An antibody Fv against the charged loops of alanine racemase

A protein surface made of loops, with charged side chains set among nonpolar ones, poses a double problem. A binder must replace the water it strips from each charge with a suitable partner, while fitting closely against the greasy patches in between. Here the surface belongs to alanine racemase from Gammaproteobacteria, possibly a single domain of it.

Target sequence: MAGIATEDSICSGHDGFPPRKAVEGDASFIINGIPAHVDGMAWDFHSKPDNPPHNGVGIGEGSFFINGKPACLIGSPVSCGSVIATGDESFNIAG

Starting antibody Fv: VH: QVQLKESGPGLVAPSQSLSITCTVSGFSLTDNNVSWIRQPPGKGLEWLGVIWFAGDSEYNSAFLSRLSISKDNSKSQVFLKMNSLQTDDTAIYYCVRDARRRLDVWGAGTTVTVSS VL: DVLMTQTPLSLPVSLGDQASISCRSSQSLQLSEGSYSLEWYLQKPGQSPQLLIYKASNRFSGVPDRFSGSGSGTDFTLKINRVEAEDLGLYYCFQNLYLPPTFGGGTKLEIK

Modelled complex:
């Protein structure tokens, strides 16, 4: 069981790139006032010295769907190499 | 209510440094980003840089050599410093909440005039 | 830098008219599937800018439904269905996908 990711979720960062927030959520599914974050939704860009900035998309787990896309959870990967570190723990989904 | 308020020097001589303090209320700097934007008189808007919730900053490359942005989370303050000012740095300077890639709440701005 | 081209530069209208403002970017603003990192701001005379539209088509909280945004890729439009006096001012499009984020040159909506 893991909490659902939201538009306010924070990622872990990766390889010295700092943490960032999700920048998208599905407005049709709101948890405690915040849209849920689903597969393919974007994260803010991050950078570090001598490396180009980049961003990623959340990679959703297959157990719970919102508008035909799997929800992302705490612990779900971000395509850049980060993992989703925070979310709404009041709404839990079997991974 | 979310607010941002810029406090700056008004008038600055050429070649001197600019320091502006942005005091925020109604939100936490540990959860939100703040961007700096300026508007020269009668001209459009120019993005200067951002400080992310995580504490790191990113700058427009046009200003990279002379601009620094920092914050004090406990005082709810964000700081802009720009060195080597010239007359074309005359502008209104805004601090802006940058949430989810949106500039959703703007300060009223502080006018900085660079003149001898 | 991503160039943001707005047209027209000045848009004179009568109250109650429909107004349409175009923004074209030099690169695609696609953020994710079906989503575009394009925003519209209004700066009323003597005021700081205010957010109207985010992600090309989403109205920000408190923005009247006479404002609508559309477009994709590199071509975007802001429409005002029935212009009111409070809508007059400078309109800016903005991309926040590529560093540095960039604004369009602005469109002045004014009474003819």
């Amino acid at each position: 069981m893991a909490g659902i990711a939201t538009e306010d979720s924070i990622c872990s960062g990766h390889d010295g790139f700092p943490p960032r927030k999700a920048v998208e959520g599905d407005a049709s599914f709101i948890i405690n006032g915040i849209p849920a974050h689903v597969d393919g939704m974007a994260w803010d860009f991050h950078s570090k010295p001598d490396n180009p900035p980049h961003n990623g998309v959340g990679i959703g787990e297959g157990s719970f769907f919102i508008n035909g896309k799997p929800a992302c959870l705490i612990g779900s990967p971000v395509s850049c190499g980060s993992v989703i570190a925070t979310g709404d723990e009041s709404f839990n989904i079997a991974g | 209510q979310v607010q941002l308020k810029e406090s700056g020097p008004g008038l600055v001589a050429p070649s001197q440094s600019l320091s502006i303090t942005c005091t925020v209320s109604g939100f936490s700097l540990t959860d939100n980003n703040v961007s700096w934007i300026r508007q020269p008189p009668g001209k459009g808007l120019e993005w200067l840089g951002v400080i992310w919730f995580a504490g790191d900053s990113e700058y427009n490359s046009a200003f990279l050599s002379r601009l620094s942005i920092s914050k004090d989370n406990s005082k709810s303050q964000v700081f802009l410093k720009m060195n080597s000012l010239q007359t074309d740095d005359t502008a209104i300077y805004y601090c802006v909440r940058d949430a989810r890639r949106r500039l959703d709440v703007w300060g009223a701005g502080t006018t900085v005039t660079v003149s001898s | 830098d991503v160039l943001m081209t707005q047209t027209p530069l000045s848009l004179p209208v009568s109250l109650g008219d429909q107004a349409s403002i175009s923004c074209r970017s030099s690169q695609s603003l696609q953020l994710s599937e079906g989503s575009y990192s394009l925003e519209w701001y209004l700066q009323k005379p003597g005021q700081s800018p205010q957010l109207l539209i985010y992600k090309a088509s989403n109205r920000f909280s408190g923005v009247p439904d006479r404002f609508s945004g559309s477009g994709s890729g590199t071509d975007f439009t802001l429409k005002i269905n029935r212009v009111e006096a409070e809508d007059l001012g400078l309109y800016y499009c903005f991309q926040n996908l590529y560093l540095p984020p960039t604004f369009g040159g602005g469109t002045k909506l004014e009474i003819k």

All structures and changes in binding are computed, and none is measured. Numbering runs sequentially along each chain. Binder residues are marked heavy or light, and unmarked residues are the target's.

The first design is heavy D31T/R100K. Heavy D31 makes a backbone hydrogen bond with K21, while heavy R100 lies against E7 and forms salt bridges with E7 and D8. The prediction places the pair about level with the starting design, which is retained. Threonine keeps the hydrogen bond, as suits a main-chain contact. Lysine still touches E7 but bridges only D8, so one bridge may suffice here.

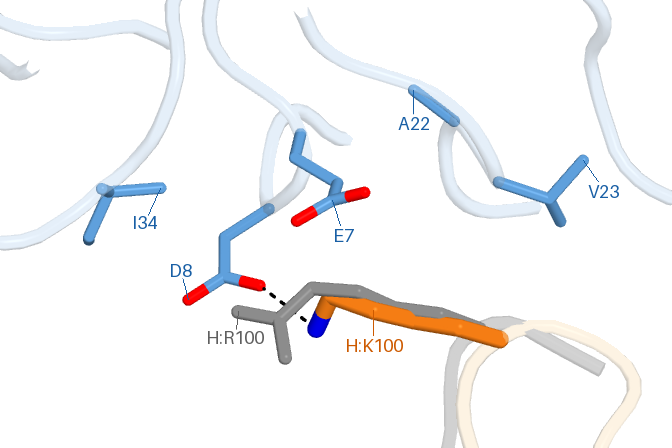
Heavy R100K beside E7 and D8, with the old side chain gray, the new one orange and target residues blue. These views use one predicted model apiece and draw its polar contacts as dashes; the discussion ignores those that don't recur across predictions.

Heavy R100H/R101W changes that arginine and its neighbor, which rests on V23, D44 and F45 and forms a salt bridge with D44. In the model, the pair seems unfavorable to binding. Histidine touches E7 and hydrogen-bonds to D8, but tryptophan finds no lasting contact. The bridges from heavy R102 to E7 and light K55 to E24 also vanish, though light K55 gains a hydrogen bond to the V23 backbone. Removing two positive charges from an acidic patch is the likely cost.

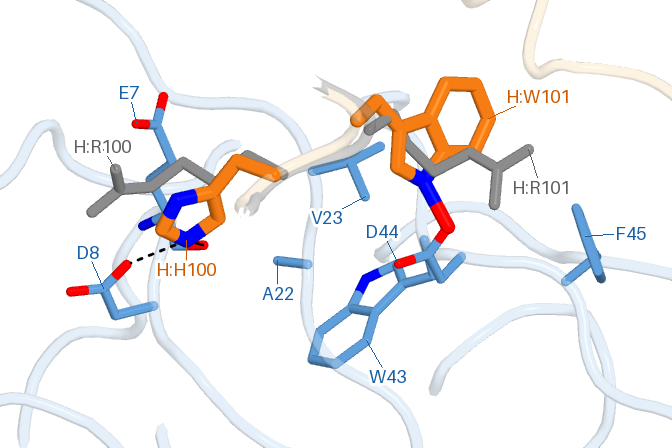
Heavy R100H/R101W with E7, D8, V23, D44 and F45.

In heavy N33G/W52I, the original asparagine grazes D44 and the tryptophan lies against R20 and F45. This variant is predicted to bind worse and is dropped. Glycine makes no stable contact, and isoleucine reaches only R20, which gains a salt bridge from heavy E58. A small branched side chain probably cannot span the distance that the indole ring covers.

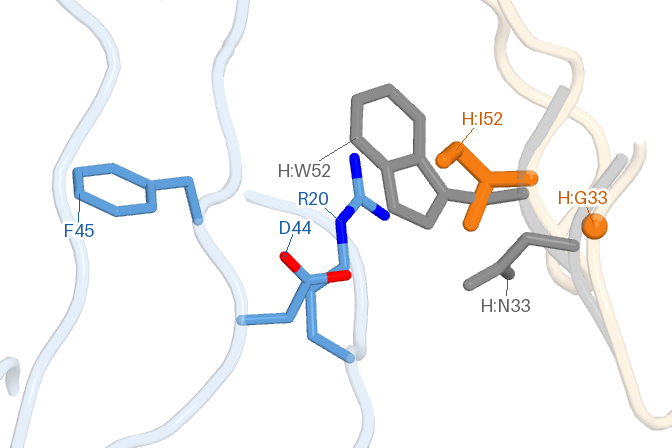
Heavy N33G/W52I with R20, D44 and F45.

Heavy D56Q/light E33P replaces two acids. Heavy D56 sits against P18 and pairs with R20, and light E33 pairs with K69. The calculation flags a possible large loss of affinity. No reliable bound arrangement emerges, so new contacts cannot be read. Neither replacement can form a salt bridge, and proline may also distort its loop.

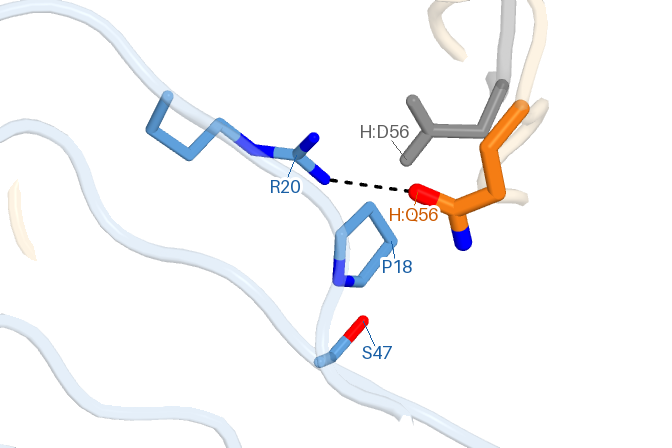
Heavy D56Q with P18, R20 and S47.

Heavy N33H/light E33W alters the asparagine near D44 and, again, the partner of K69. Modelling places it far below the best design so far. The complex has no dependable geometry, leaving the cause uncertain, though both mutations add bulk and one removes a charge pair.

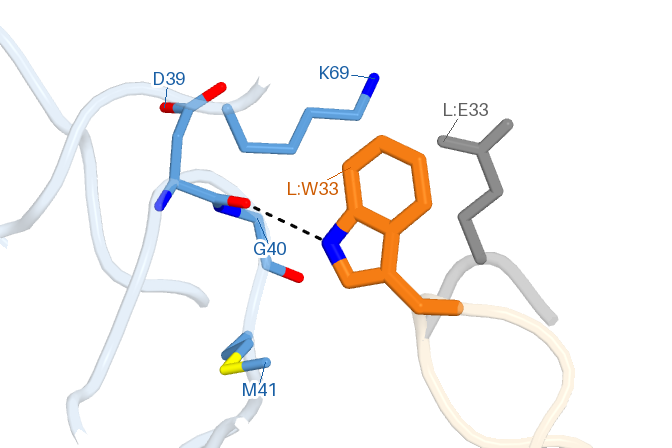
Light E33W with D39, G40, M41 and K69.

Heavy F53L/D56E changes the phenylalanine that nestles among I10, P19, R20 and K21, along with the aspartate that pairs with R20. These substitutions appear strongly unfavorable to predicted binding. The model cannot place the antibody with confidence. Although hydrophobicity and charge are conserved, the flat ring, the shorter acid's reach, or both may matter.

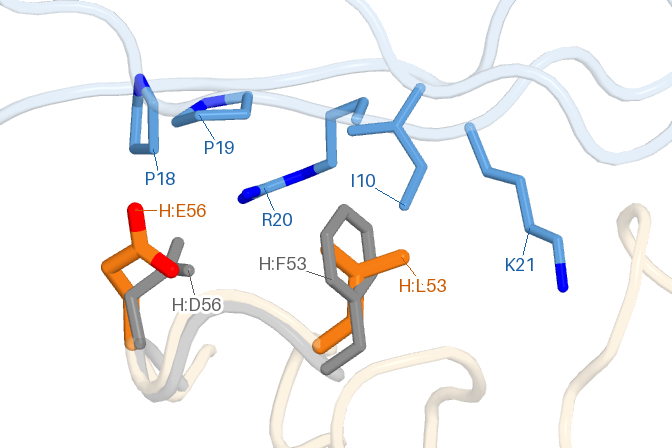
Heavy F53L/D56E with I10, P18, P19, R20 and K21.

Heavy W52Y/light L31Y replaces the tryptophan over R20 and F45 and a leucine that touches V23, E24 and A42. The variant is expected to bind worse and is set aside. Heavy Y52 keeps only R20, and light Y31 only A42. The bridge from heavy R102 to E7 and the hydrogen bond from light S32 to E24 are lost. Like isoleucine, tyrosine at heavy 52 misses F45, suggesting that the size of tryptophan matters.

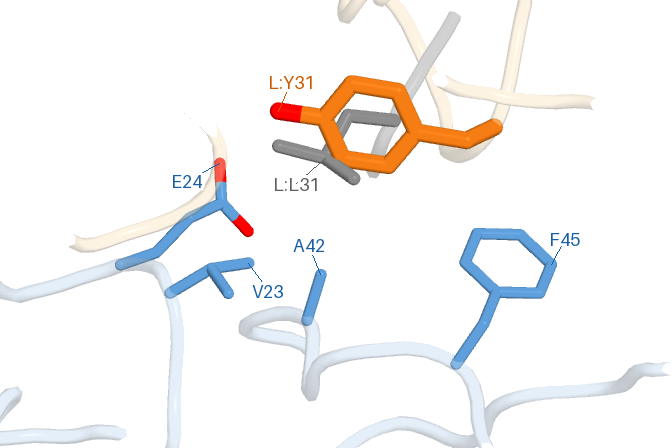
Light L31Y with V23, E24, A42 and F45.

Heavy F53V/light L31F exchanges a ring for a branched side chain beside I10 and R20, and does the reverse beside V23, E24 and A42. The prediction signals a possible steep fall in affinity. No trustworthy complex is found. Valine may underfill one site or phenylalanine crowd the other, and the pair does not reveal which.

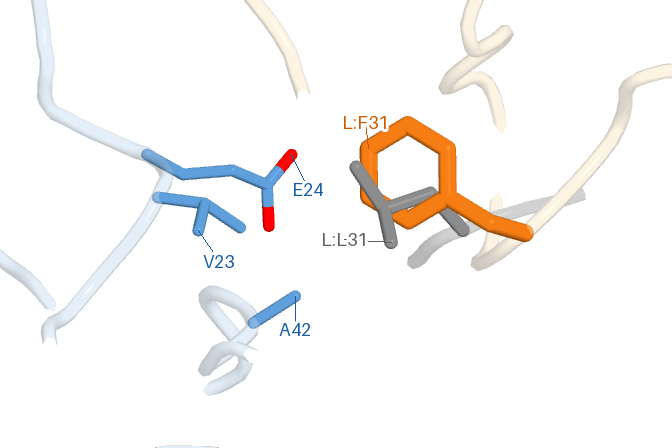
Light L31F with V23, E24 and A42.

Heavy D56Y/light E33W puts aromatic rings in place of the acids that pair with R20 and K69. Its computed binding falls far below that of the best design so far, still the starting one. With no well-defined docking, the loss of both salt bridges is a plausible but unconfirmed explanation.

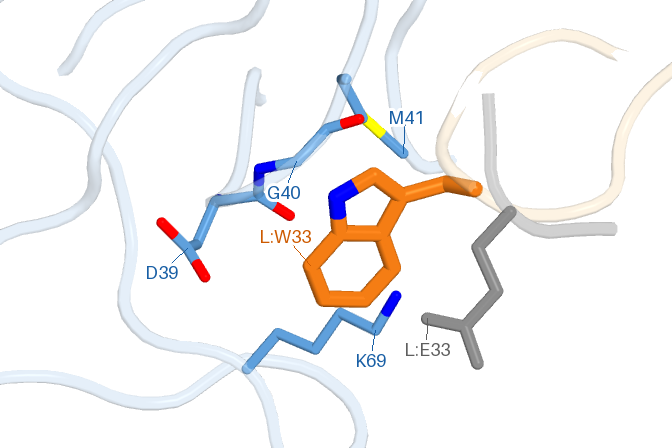
Light E33W, laid onto the earlier design's pose, with D39, G40, M41 and K69.

Heavy A54V/light L99I changes two residues that only brush the target, at P19 and F45 respectively. The pair seems favorable to predicted binding and is carried forward. Valine now rests on P19, which heavy F53 relinquishes, and isoleucine meets both F45 and P53. Each probably buries more nonpolar surface, though their separate shares are unknown.

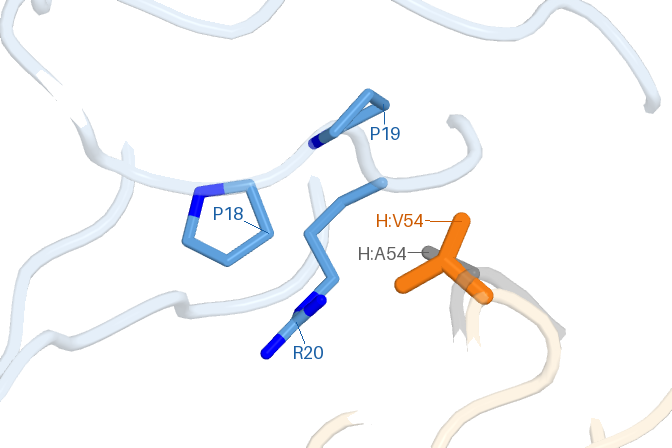
Heavy A54V with P18, P19 and R20.

Light Y98Q/I99P replaces a tyrosine with no persistent target contact and the new isoleucine on F45 and P53. This variant is predicted to bind better and is kept. Proline retains both contacts, glutamine skims F45, and heavy E58 loses its hydrogen bond to S47. The contacts do not explain the gain, although proline might stiffen the loop in a useful shape.

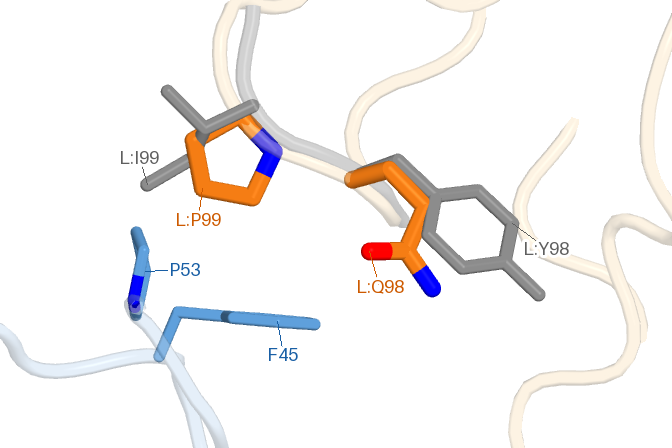
Light Y98Q/I99P with F45 and P53.

Heavy E58Y/light L97V changes a glutamate that now scarcely reaches S47 and P53, and a leucine that lies on F45. The model flags a possible gain in affinity, and this becomes the best design so far. Tyrosine covers F45, S47 and P53, while valine withdraws from the target. Heavy W52 trades packing on D44 for a hydrogen bond to it and settles on F45. Heavy R101 leaves F45 and hydrogen-bonds to the W43 backbone. A broad ring probably suits this largely nonpolar patch better than a carboxylate, though the valine may contribute to the rearrangement.

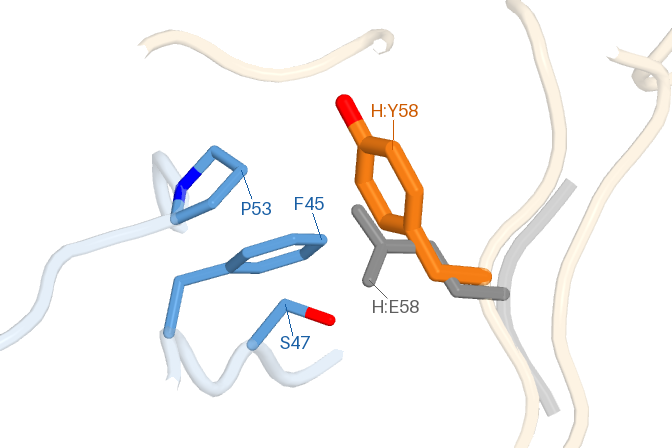
Heavy E58Y with F45, S47 and P53.

Heavy S57A/Y58D alters a serine with no regular target contact and the tyrosine covering F45, S47 and P53. The prediction places it below the best design so far. Alanine also stays clear of the target. Aspartate gains a salt bridge with R20 and a hydrogen bond to S47, while heavy W52 goes back from hydrogen bonding to packing on D44. The new polar contacts apparently fail to repay the lost ring.

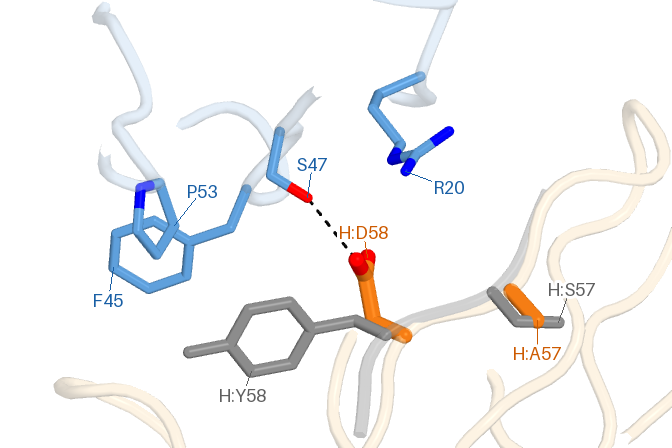
Heavy S57A/Y58D with R20, F45, S47 and P53.

Heavy Y58E/light P99L restores the starting residues at two positions that both touch F45 and P53. The reversal seems unfavorable to modelled binding. Leucine keeps both contacts, but glutamate offers only a hydrogen bond to S47. Heavy W52 again loses its hydrogen bond to D44, heavy R101 returns to F45, and light K55 stops packing on E24. The result fits a preference for tyrosine over either acid, without isolating it.

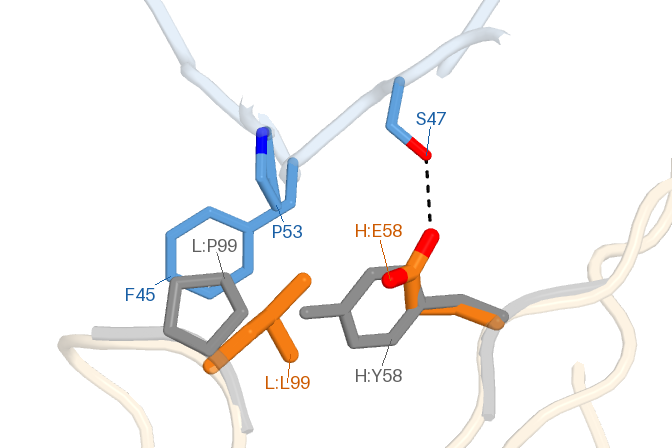
Heavy Y58E/light P99L with F45, S47 and P53.

Heavy V54A/light P99L reverts the valine on P19 and the proline on F45 and P53. The variant is predicted to bind worse and is discarded. Alanine only grazes P18, P19 and R20, and heavy F53 regains P19. Leucine holds its contacts, yet heavy W52 shifts from F45 to S47, heavy Y58 loses both, and heavy R101 moves onto F45. Either reversion might unsettle the aromatic cluster.

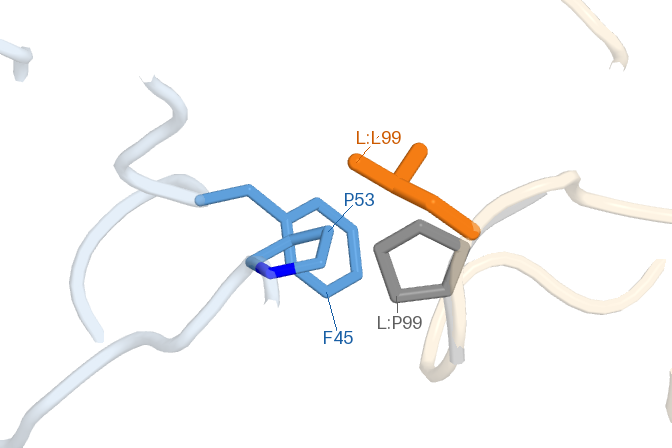
Light P99L with F45 and P53.

The best design overall carries heavy A54V/E58Y and light L97V/Y98Q/L99P. It is predicted to bind far better than the start, with a confidently modelled interface.

Final antibody Fv: VH: QVQLKESGPGLVAPSQSLSITCTVSGFSLTDNNVSWIRQPPGKGLEWLGVIWFVGDSYYNSAFLSRLSISKDNSKSQVFLKMNSLQTDDTAIYYCVRDARRRLDVWGAGTTVTVSS VL: DVLMTQTPLSLPVSLGDQASISCRSSQSLQLSEGSYSLEWYLQKPGQSPQLLIYKASNRFSGVPDRFSGSGSGTDFTLKINRVEAEDLGLYYCFQNVQPPPTFGGGTKLEIK

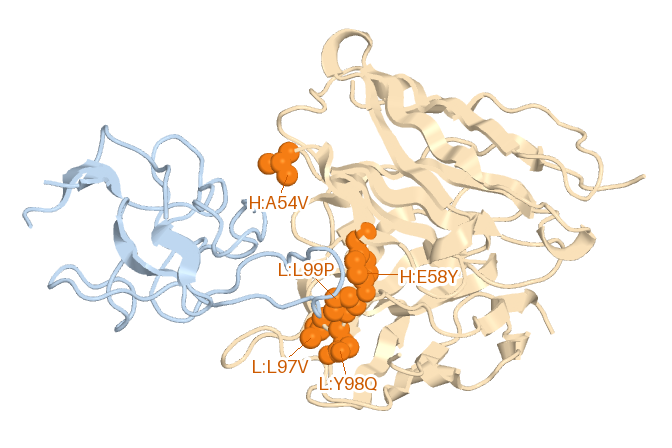
The whole final complex, with the target pale blue, the binder pale orange and side chains that differ from the start as orange spheres.

The predictions favor a binder that matches this target's charges and closely covers its nonpolar patches. E7, D8 and D44 call for positive side chains at heavy 100 and 101, with lysine tolerated at heavy 100. R20 and K69 pair with heavy D56 and light E33, while E24 takes hydrogen bonds from light S32 and S35 and a salt bridge from light K55. Heavy F53 covers I10, R20 and K21, and light L31 fits against E24 and A42.

The predicted gains come with nonpolar contact: heavy V54 on P19, and heavy W52, heavy Y58 and light P99 around F45, the latter two also reaching P53. The models argue against removing the paired charges, shrinking heavy W52 or F53, placing a ring at light 31, or returning an acid to heavy 58. Because every mutation is tested alongside another, these preferences are firmer for the combinations than for any single residue.